Antibody Fv variants against a WGR domain-containing protein

The target is a WGR domain-containing protein from Nocardiopsaceae: MDDGEDDDRHEAAAHIEWQKQGVWLVLWGSYTRRFWAYARWPVPRGGAVVSGVDADALYAEMRRVEREHGFLRWRHGSG

The starting Fv, numbered sequentially along each chain (H: for heavy, L: for light, no prefix for target residues): VH: QITLKESGPTLVKPTQTLTLTCTVSGFSLKYNGVNWIRQPPGKALEWLGVIGILNNKRYNAAFMSRLTITKDNSKNQVVLTMNNMDPVDTATYYCARRGYGYIPFVIDYWGQGTLVTVSS VL: DIQMTQSPSSLSASVGDRVTITCKASQDIDDELAWYQQKPGKAPKLLIYDATNRFTGVPDRFSGSGYGTDFTFTISSLQPEDIATYFCQQYYSTPRTFGQGTKLEIK

All structures and outcomes here are computed, so every statement about binding is a prediction from a modeled interface rather than a measurement.

How does H:Y31S/H:G101I/L:Y91D compare with the starting design in round 1? It ranks far worse, and the start remains the working design. Before the edits, H:Y31 hydrogen-bonds to E11 and rests against E11 and H15. H:G101 grazes Q19, K20 and Y59, and L:Y91 only brushes R63. The variant cannot be placed reliably on the target, so its contacts are unknown. Losing a ring and crowding a glycine site are both plausible causes.

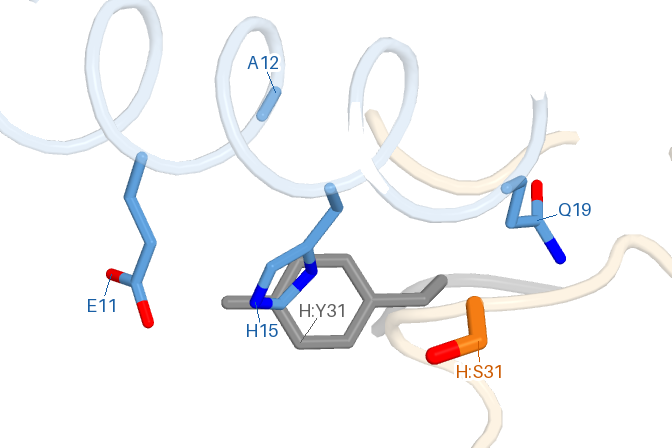
H:Y31S is shown with the old side chain in gray, the new one in orange, and target residues E11, A12, H15 and Q19 in blue. In every panel, a dashed line is a polar contact in that particular model; the text follows the consensus of the predictions, so the two can differ.

What does L:Y91D do alone in round 2? It ranks about the same and is not kept. The tyrosine hardly reaches R63, and the aspartate makes no lasting target contact despite its complementary charge. This suggests that the heavy-chain edits caused most of the loss in round 1.

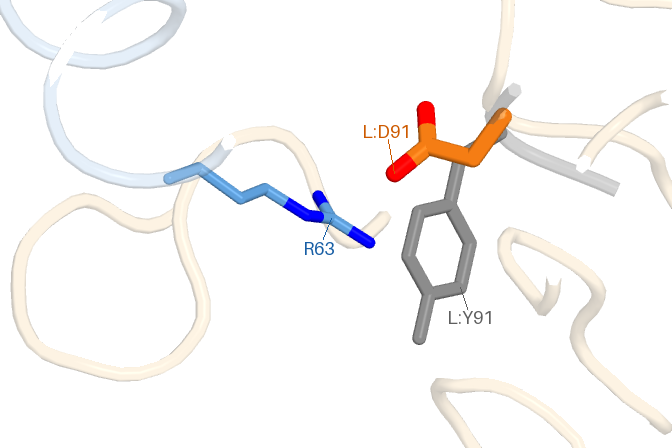
L:Y91D is shown with target residue R63.

Where does H:Y31F/L:D30L place in round 3? It comes out ahead in the prediction, and both edits enter the working design. H:F31 gives up the hydrogen bond to E11, but its ring still lies against E11 and H15. Neither L:D30 nor L:L30 holds a steady contact with the target. The hydroxyl appears dispensable, but the contacts do not explain the gain, and neither edit can be credited alone.

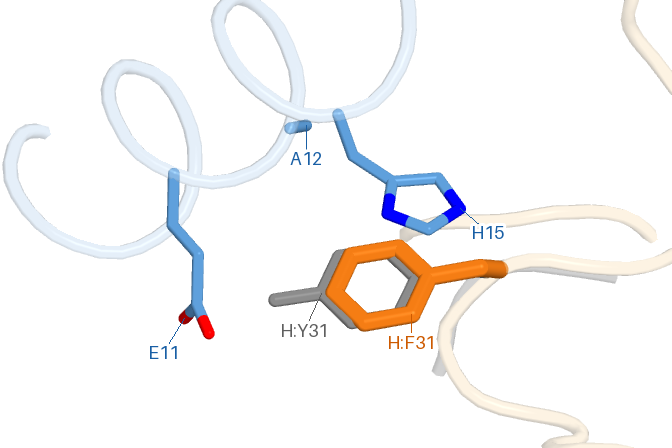
H:Y31F is shown with target residues E11, A12 and H15.

What happens in round 4, when H:Y102F removes a hydroxyl from CDR-H3? The variant is superior by the score and becomes the working design. H:Y102 hydrogen-bonds to R75 and the backbone of K20 while leaning on Q21, F71 and R75. Phenylalanine loses those bonds and settles against K20, Q21, V23, E66 and F71. Nearby, H:Y100 shifts from D56 and Y59 toward Q19, and the H:F31 backbone gains a hydrogen bond to Q19. The patch around V23 and F71 probably suits a wholly nonpolar ring.

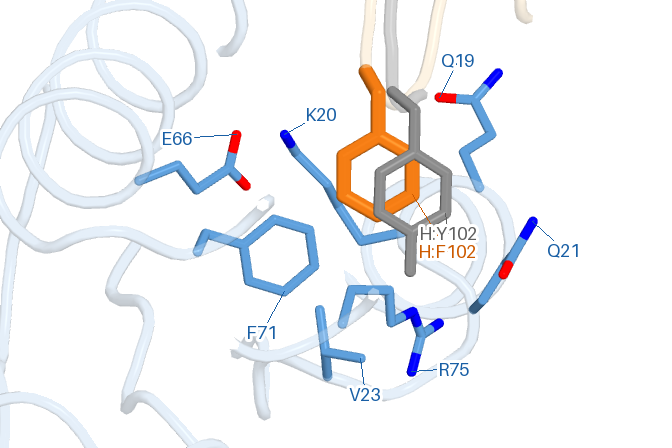
H:Y102F is shown among target residues K20, Q21, V23, E66, F71 and R75.

How does H:F31I, a branched side chain in place of the CDR-H1 ring, fare in round 5? It ranks worse, so H:F31 stays. Isoleucine keeps the contact with H15 and the backbone hydrogen bond to Q19 but no longer reaches E11. H:L54 gains a contact with A12. A flat ring seems better shaped to span E11 and H15, which lie a helical turn apart.

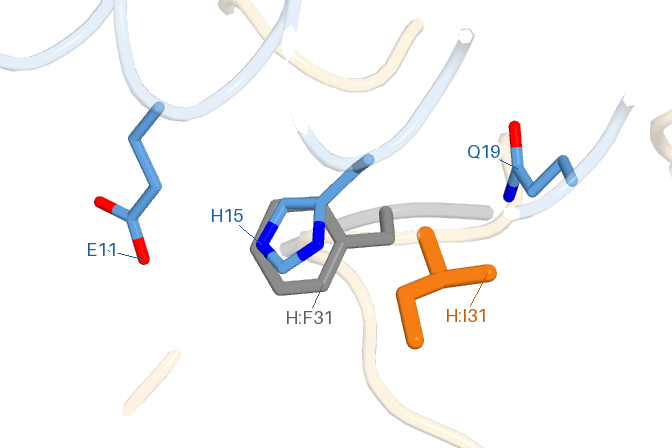
H:F31I is shown with target residues E11, H15 and Q19.

What is the effect of H:F105L in round 6? It falls far behind in the prediction and is dropped. H:F105, in CDR-H3, covers D56, Y59, A60 and R63 along a target helix, whereas leucine only skims D56 and Y59. Elsewhere, H:Y100 picks up Y59 and H:F102 loses E66. Because this edit stands alone, it suggests that hydrophobic character is not enough here and that the reach and breadth of the ring matter.

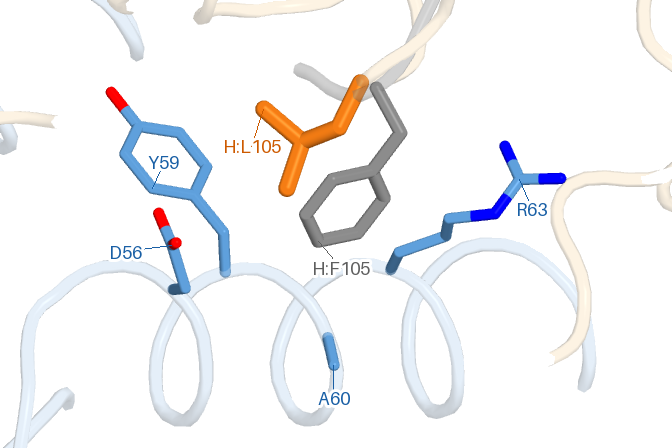
H:F105L is shown with target residues D56, Y59, A60 and R63.

How does H:F102D/H:F105I/L:D31N rank in round 7? It is far inferior by the score, and the working design is unchanged. The edits remove the ring beside V23 and F71, the ring over Y59 and A60, and the CDR-L1 charge that pairs with R67. No dependable arrangement of the complex emerges, so new contacts cannot be described. The result fits round 6, although any of the edits could contribute.

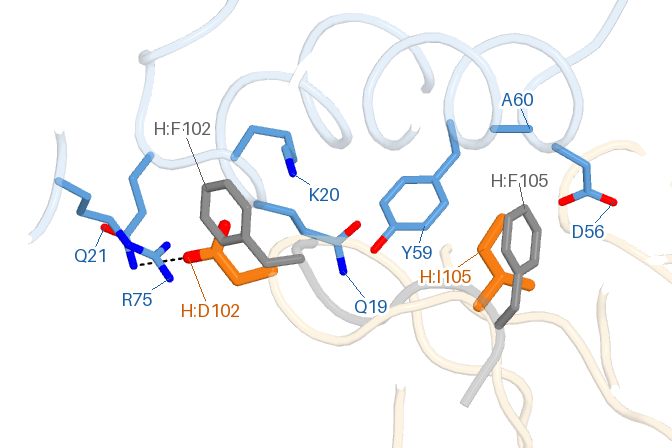
H:F102D/H:F105I is shown with target residues K20, Q21, D56, Y59, A60 and R75.

What follows from H:Y100Q/H:F102L in round 8? The pair ranks worse and is set aside. H:Q100 preserves the tyrosine's contact with Q19 and adds a hydrogen bond to it. H:L102, however, touches only K20, giving up Q21, V23, E66 and F71. That shrunken footprint is the likelier cause, though the edits are not tested separately.

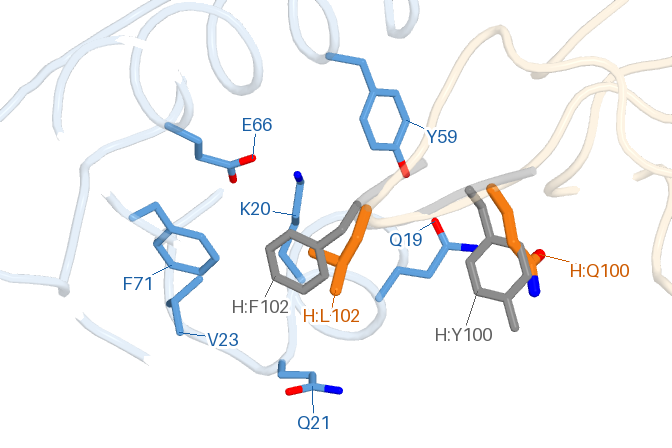
H:Y100Q/H:F102L is shown with target residues Q19, K20, Q21, V23, Y59, E66 and F71.

Where does H:G99A/H:I103M/L:R96Y land in round 9? It ranks better, and all three edits join the working design. None of these CDR-H3 and CDR-L3 positions has a steady target contact before or after. The changes appear nearby: H:Y100 leaves Q19, lies against D56 and Y59, and hydrogen-bonds to D56, while H:F102 loses E66. The edits may act indirectly by shaping or supporting CDR-H3, but their individual shares are unknown.

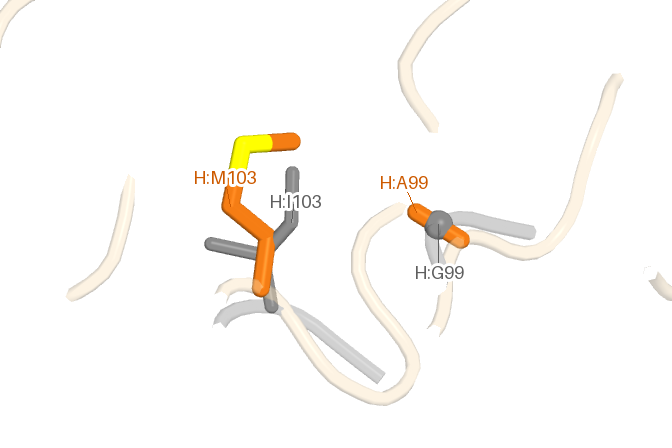
H:G99A/H:I103M is shown, with no target residue close enough to be drawn.

What does H:K30R in CDR-H1 do in round 10? It comes out about level in the prediction, and H:K30 is retained. Lysine and arginine each form a salt bridge with E11. This site appears to accept either way of presenting a positive charge.

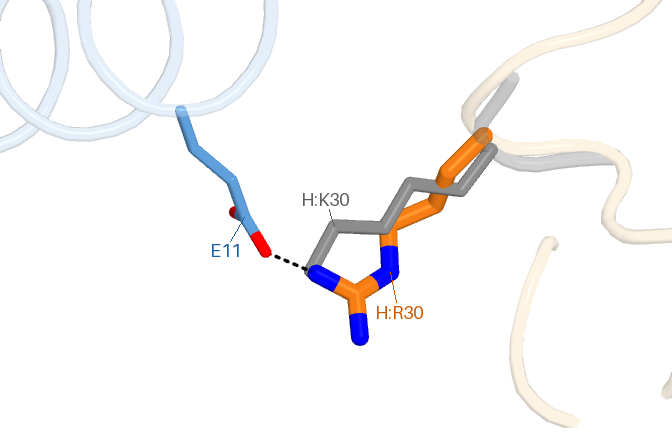
H:K30R is shown with target residue E11.

How does H:I53L/H:L54V/H:Y100F compare in round 11? It is inferior by the score and is not carried forward. In CDR-H2, H:L53 keeps A55 and adds I16, while the shorter H:V54 keeps D8 and R9 but loses A12 and F35. H:F100 still meets Y59, but both the hydrogen bond and the packing with D56 disappear. Either the reduced nonpolar reach or the missing hydroxyl could account for the decline.

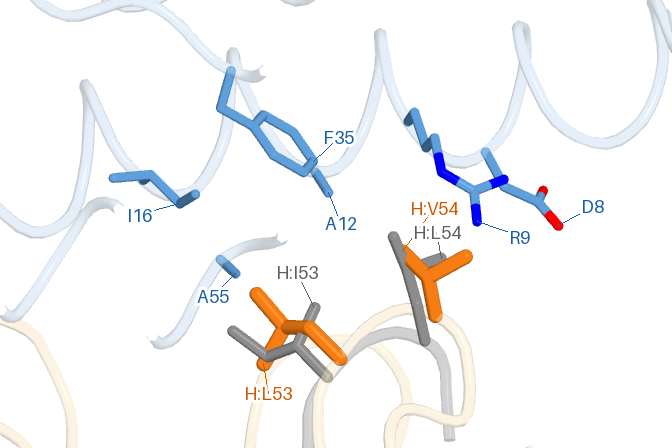
H:I53L/H:L54V is shown with target residues D8, R9, A12, I16, F35 and A55.

What happens when H:F31Y restores the original tyrosine in round 12? The design ranks about the same, and the working design keeps H:F31. Both rings rest on E11 and H15, and both backbones bond to Q19. Tyrosine adds a hydrogen bond to E11 without a clear predicted benefit, perhaps because water serves that glutamate equally well. The tie also cautions against assigning the gain in round 3 to H:Y31F alone.

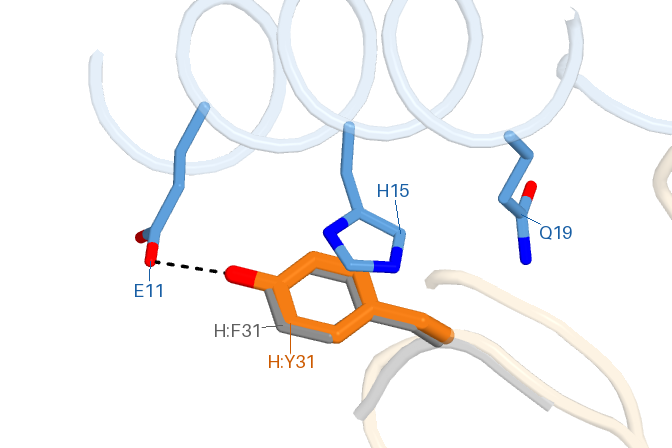
H:F31Y is shown with target residues E11, H15 and Q19.

How does H:G101L/H:P104V in CDR-H3 fare in round 13? It ranks far worse and is discarded. In the working design, the H:G101 backbone hydrogen-bonds to K20 and Y59, whereas leucine holds no stable contact. H:V104 keeps the proline's contact with R63 but loses Y59. The hydrogen bonds from H:F31 to Q19, H:N56 to D54 and H:Y100 to D56 also vanish, and H:Y100 turns to Q19 and K20. Glycine permits unusual backbone angles and proline restricts them, so replacing both probably reshapes the loop.

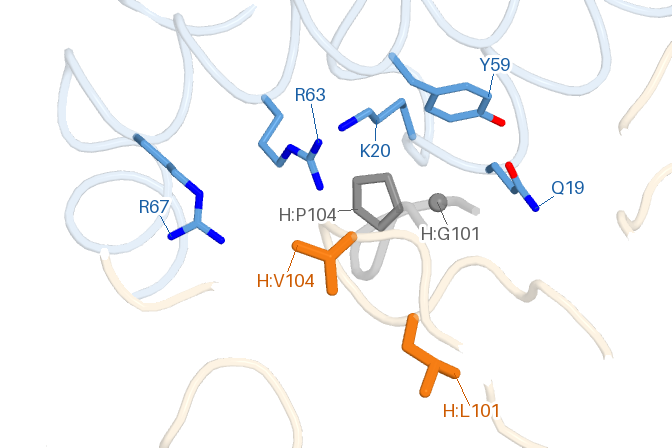
H:G101L/H:P104V is shown with target residues Q19, K20, Y59, R63 and R67.

What comes of H:Y100P/H:G101T/L:D31P in round 14? The variant comes out far behind in the prediction, leaving the working design as it is. H:P100 and H:T101 merely brush Q19, in place of the former contacts with D56, Y59 and K20. L:P31 loses the aspartate's salt bridges to R63 and R67. The unedited H:F102 and H:F105 also lose V23 and A60, respectively. A distorted CDR-H3 and lost charge pairing may both contribute.

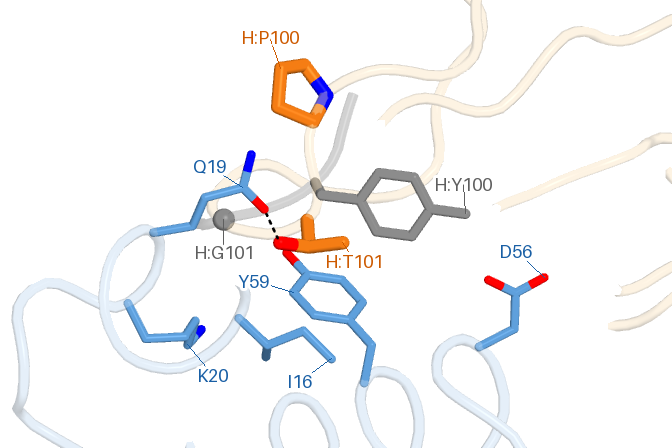
H:Y100P/H:G101T is shown with target residues I16, Q19, K20, D56 and Y59.

Where does H:Y100L/H:G101T/H:F102H stand in round 15? By the score it is far inferior, and none of the edits is kept. H:L100 retains Y59 but loses D56, and H:T101 trades the backbone bonds to K20 and Y59 for a glancing contact with Q19. H:H102 has no steady partner, whereas phenylalanine meets K20, Q21, V23, F71 and R75. Histidine may be too small and polar for that patch, or the neighboring edits may pull it away.

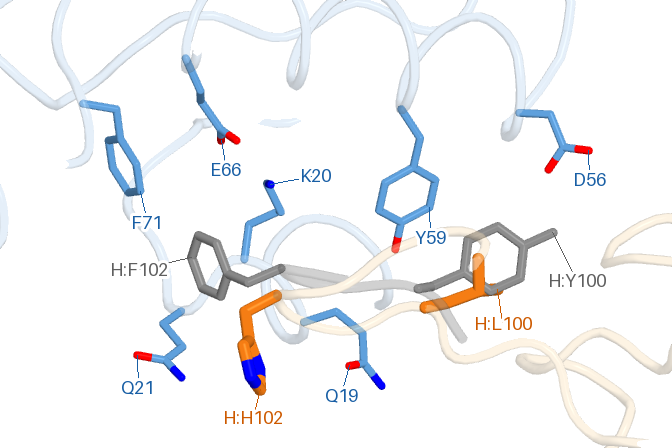
H:Y100L/H:F102H is shown with target residues K20, Q21, D56, Y59 and F71.

How does H:F31H/H:G101N/L:D31N do in round 16? It ranks far worse, so the working design holds. The edits alter the ring on E11 and H15, add a side chain where the backbone bonds to K20 and Y59, and neutralize a partner of R63 and R67. The modeled placement is too uncertain to give new contacts. Every variant that replaces H:G101 has ranked far worse, though always with other edits present.

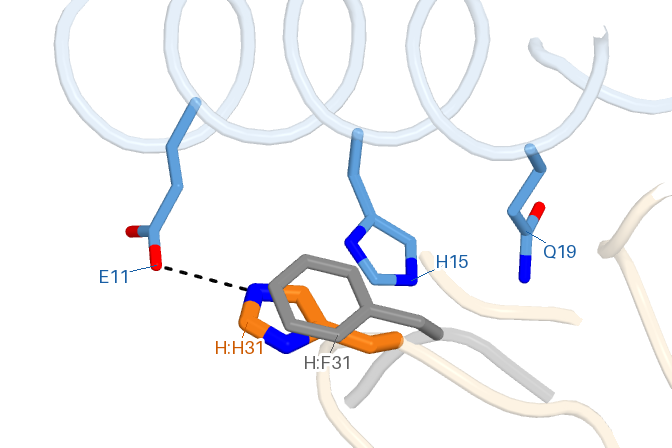
H:F31H is shown with target residues E11, H15 and Q19.

What is the result of H:F31Y/H:L54D/H:M103P in round 17? It lands far behind in the prediction and is not adopted. H:D54 abandons the leucine's site on D8, R9, A12 and F35, instead touching A55 and bonding to its backbone. H:Y31 keeps H15 and Q19 but loses E11. H:P103, like methionine, has no steady contact, yet H:Y100 loses its packing against D56 and H:G101 its bond to Y59. Since H:F31Y alone makes little difference, the likelier causes are a negative charge at a partly nonpolar site beside D8, a proline constraining CDR-H3, or both.

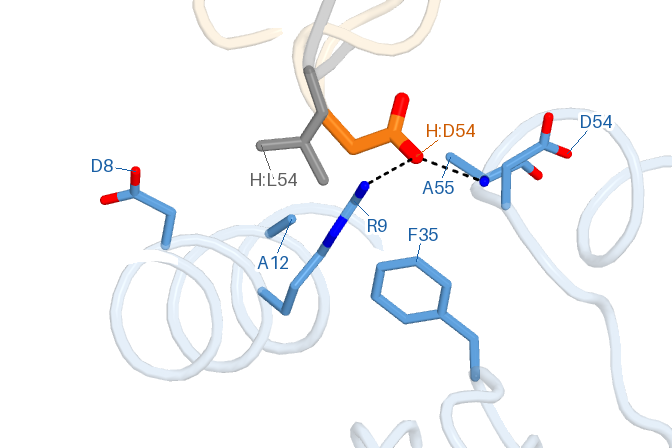
H:L54D is shown with target residues D8, R9, A12, F35, D54 and A55.

The best design overall is the working design from round 9, which carries H:Y31F/H:G99A/H:Y102F/H:I103M/L:D30L/L:R96Y. It ranks far better than the start, and its interface is predicted with moderate confidence.

Its sequence is: VH: QITLKESGPTLVKPTQTLTLTCTVSGFSLKFNGVNWIRQPPGKALEWLGVIGILNNKRYNAAFMSRLTITKDNSKNQVVLTMNNMDPVDTATYYCARRAYGFMPFVIDYWGQGTLVTVSS VL: DIQMTQSPSSLSASVGDRVTITCKASQDILDELAWYQQKPGKAPKLLIYDATNRFTGVPDRFSGSGYGTDFTFTISSLQPEDIATYFCQQYYSTPYTFGQGTKLEIK

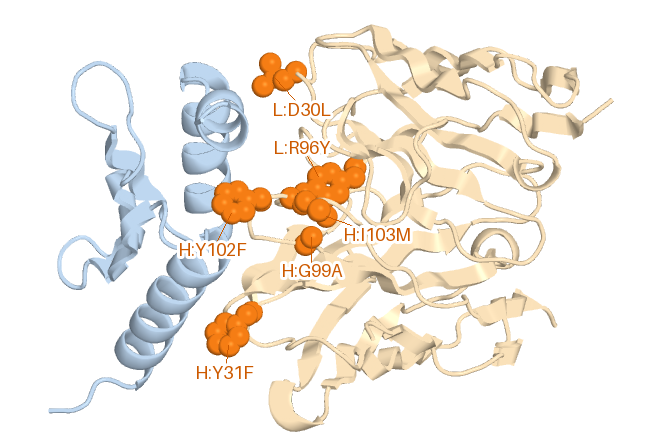
The final complex is shown with the target in pale blue, the binder in pale orange, and the side chains that differ from the start as orange spheres.

What does this target want from a binder? The predictions favor an aromatic CDR-H3, with H:F105 against D56, Y59 and A60, and H:F102 in the patch formed by K20, Q21, V23, F71 and R75. Single edits support phenylalanine over leucine at H:105 and over tyrosine at H:102. Combined edits suggest keeping H:Y100 for its hydrogen bond to D56, H:G101 for its backbone bonds to K20 and Y59, and H:P104 against Y59 and R63.

Around that core, the predictions favor phenylalanine or tyrosine at H:31 to span E11 and H15, and accept lysine or arginine at H:30 opposite E11. Leucine at H:54 appears to supply the nonpolar reach to A12 and F35. The modeled interface also matches charges, with H:R98 facing D56 and the acidic L:D31, L:E32 and L:D50 gathered at R63 and R67, although no round isolates these pairings. H:A99, H:M103 and L:Y96 are favored as a group despite having no steady target contact.

The predictions argue against swapping the contact rings for smaller aliphatic or polar side chains. With less certainty about each individual cause, they also argue against adding a side chain at H:101, putting new prolines in CDR-H3, shortening or charging H:L54, and removing the charge of L:D31. An extra hydrogen bond does not by itself improve predicted binding here, while broad ring contact and a preserved loop shape appear to count for more.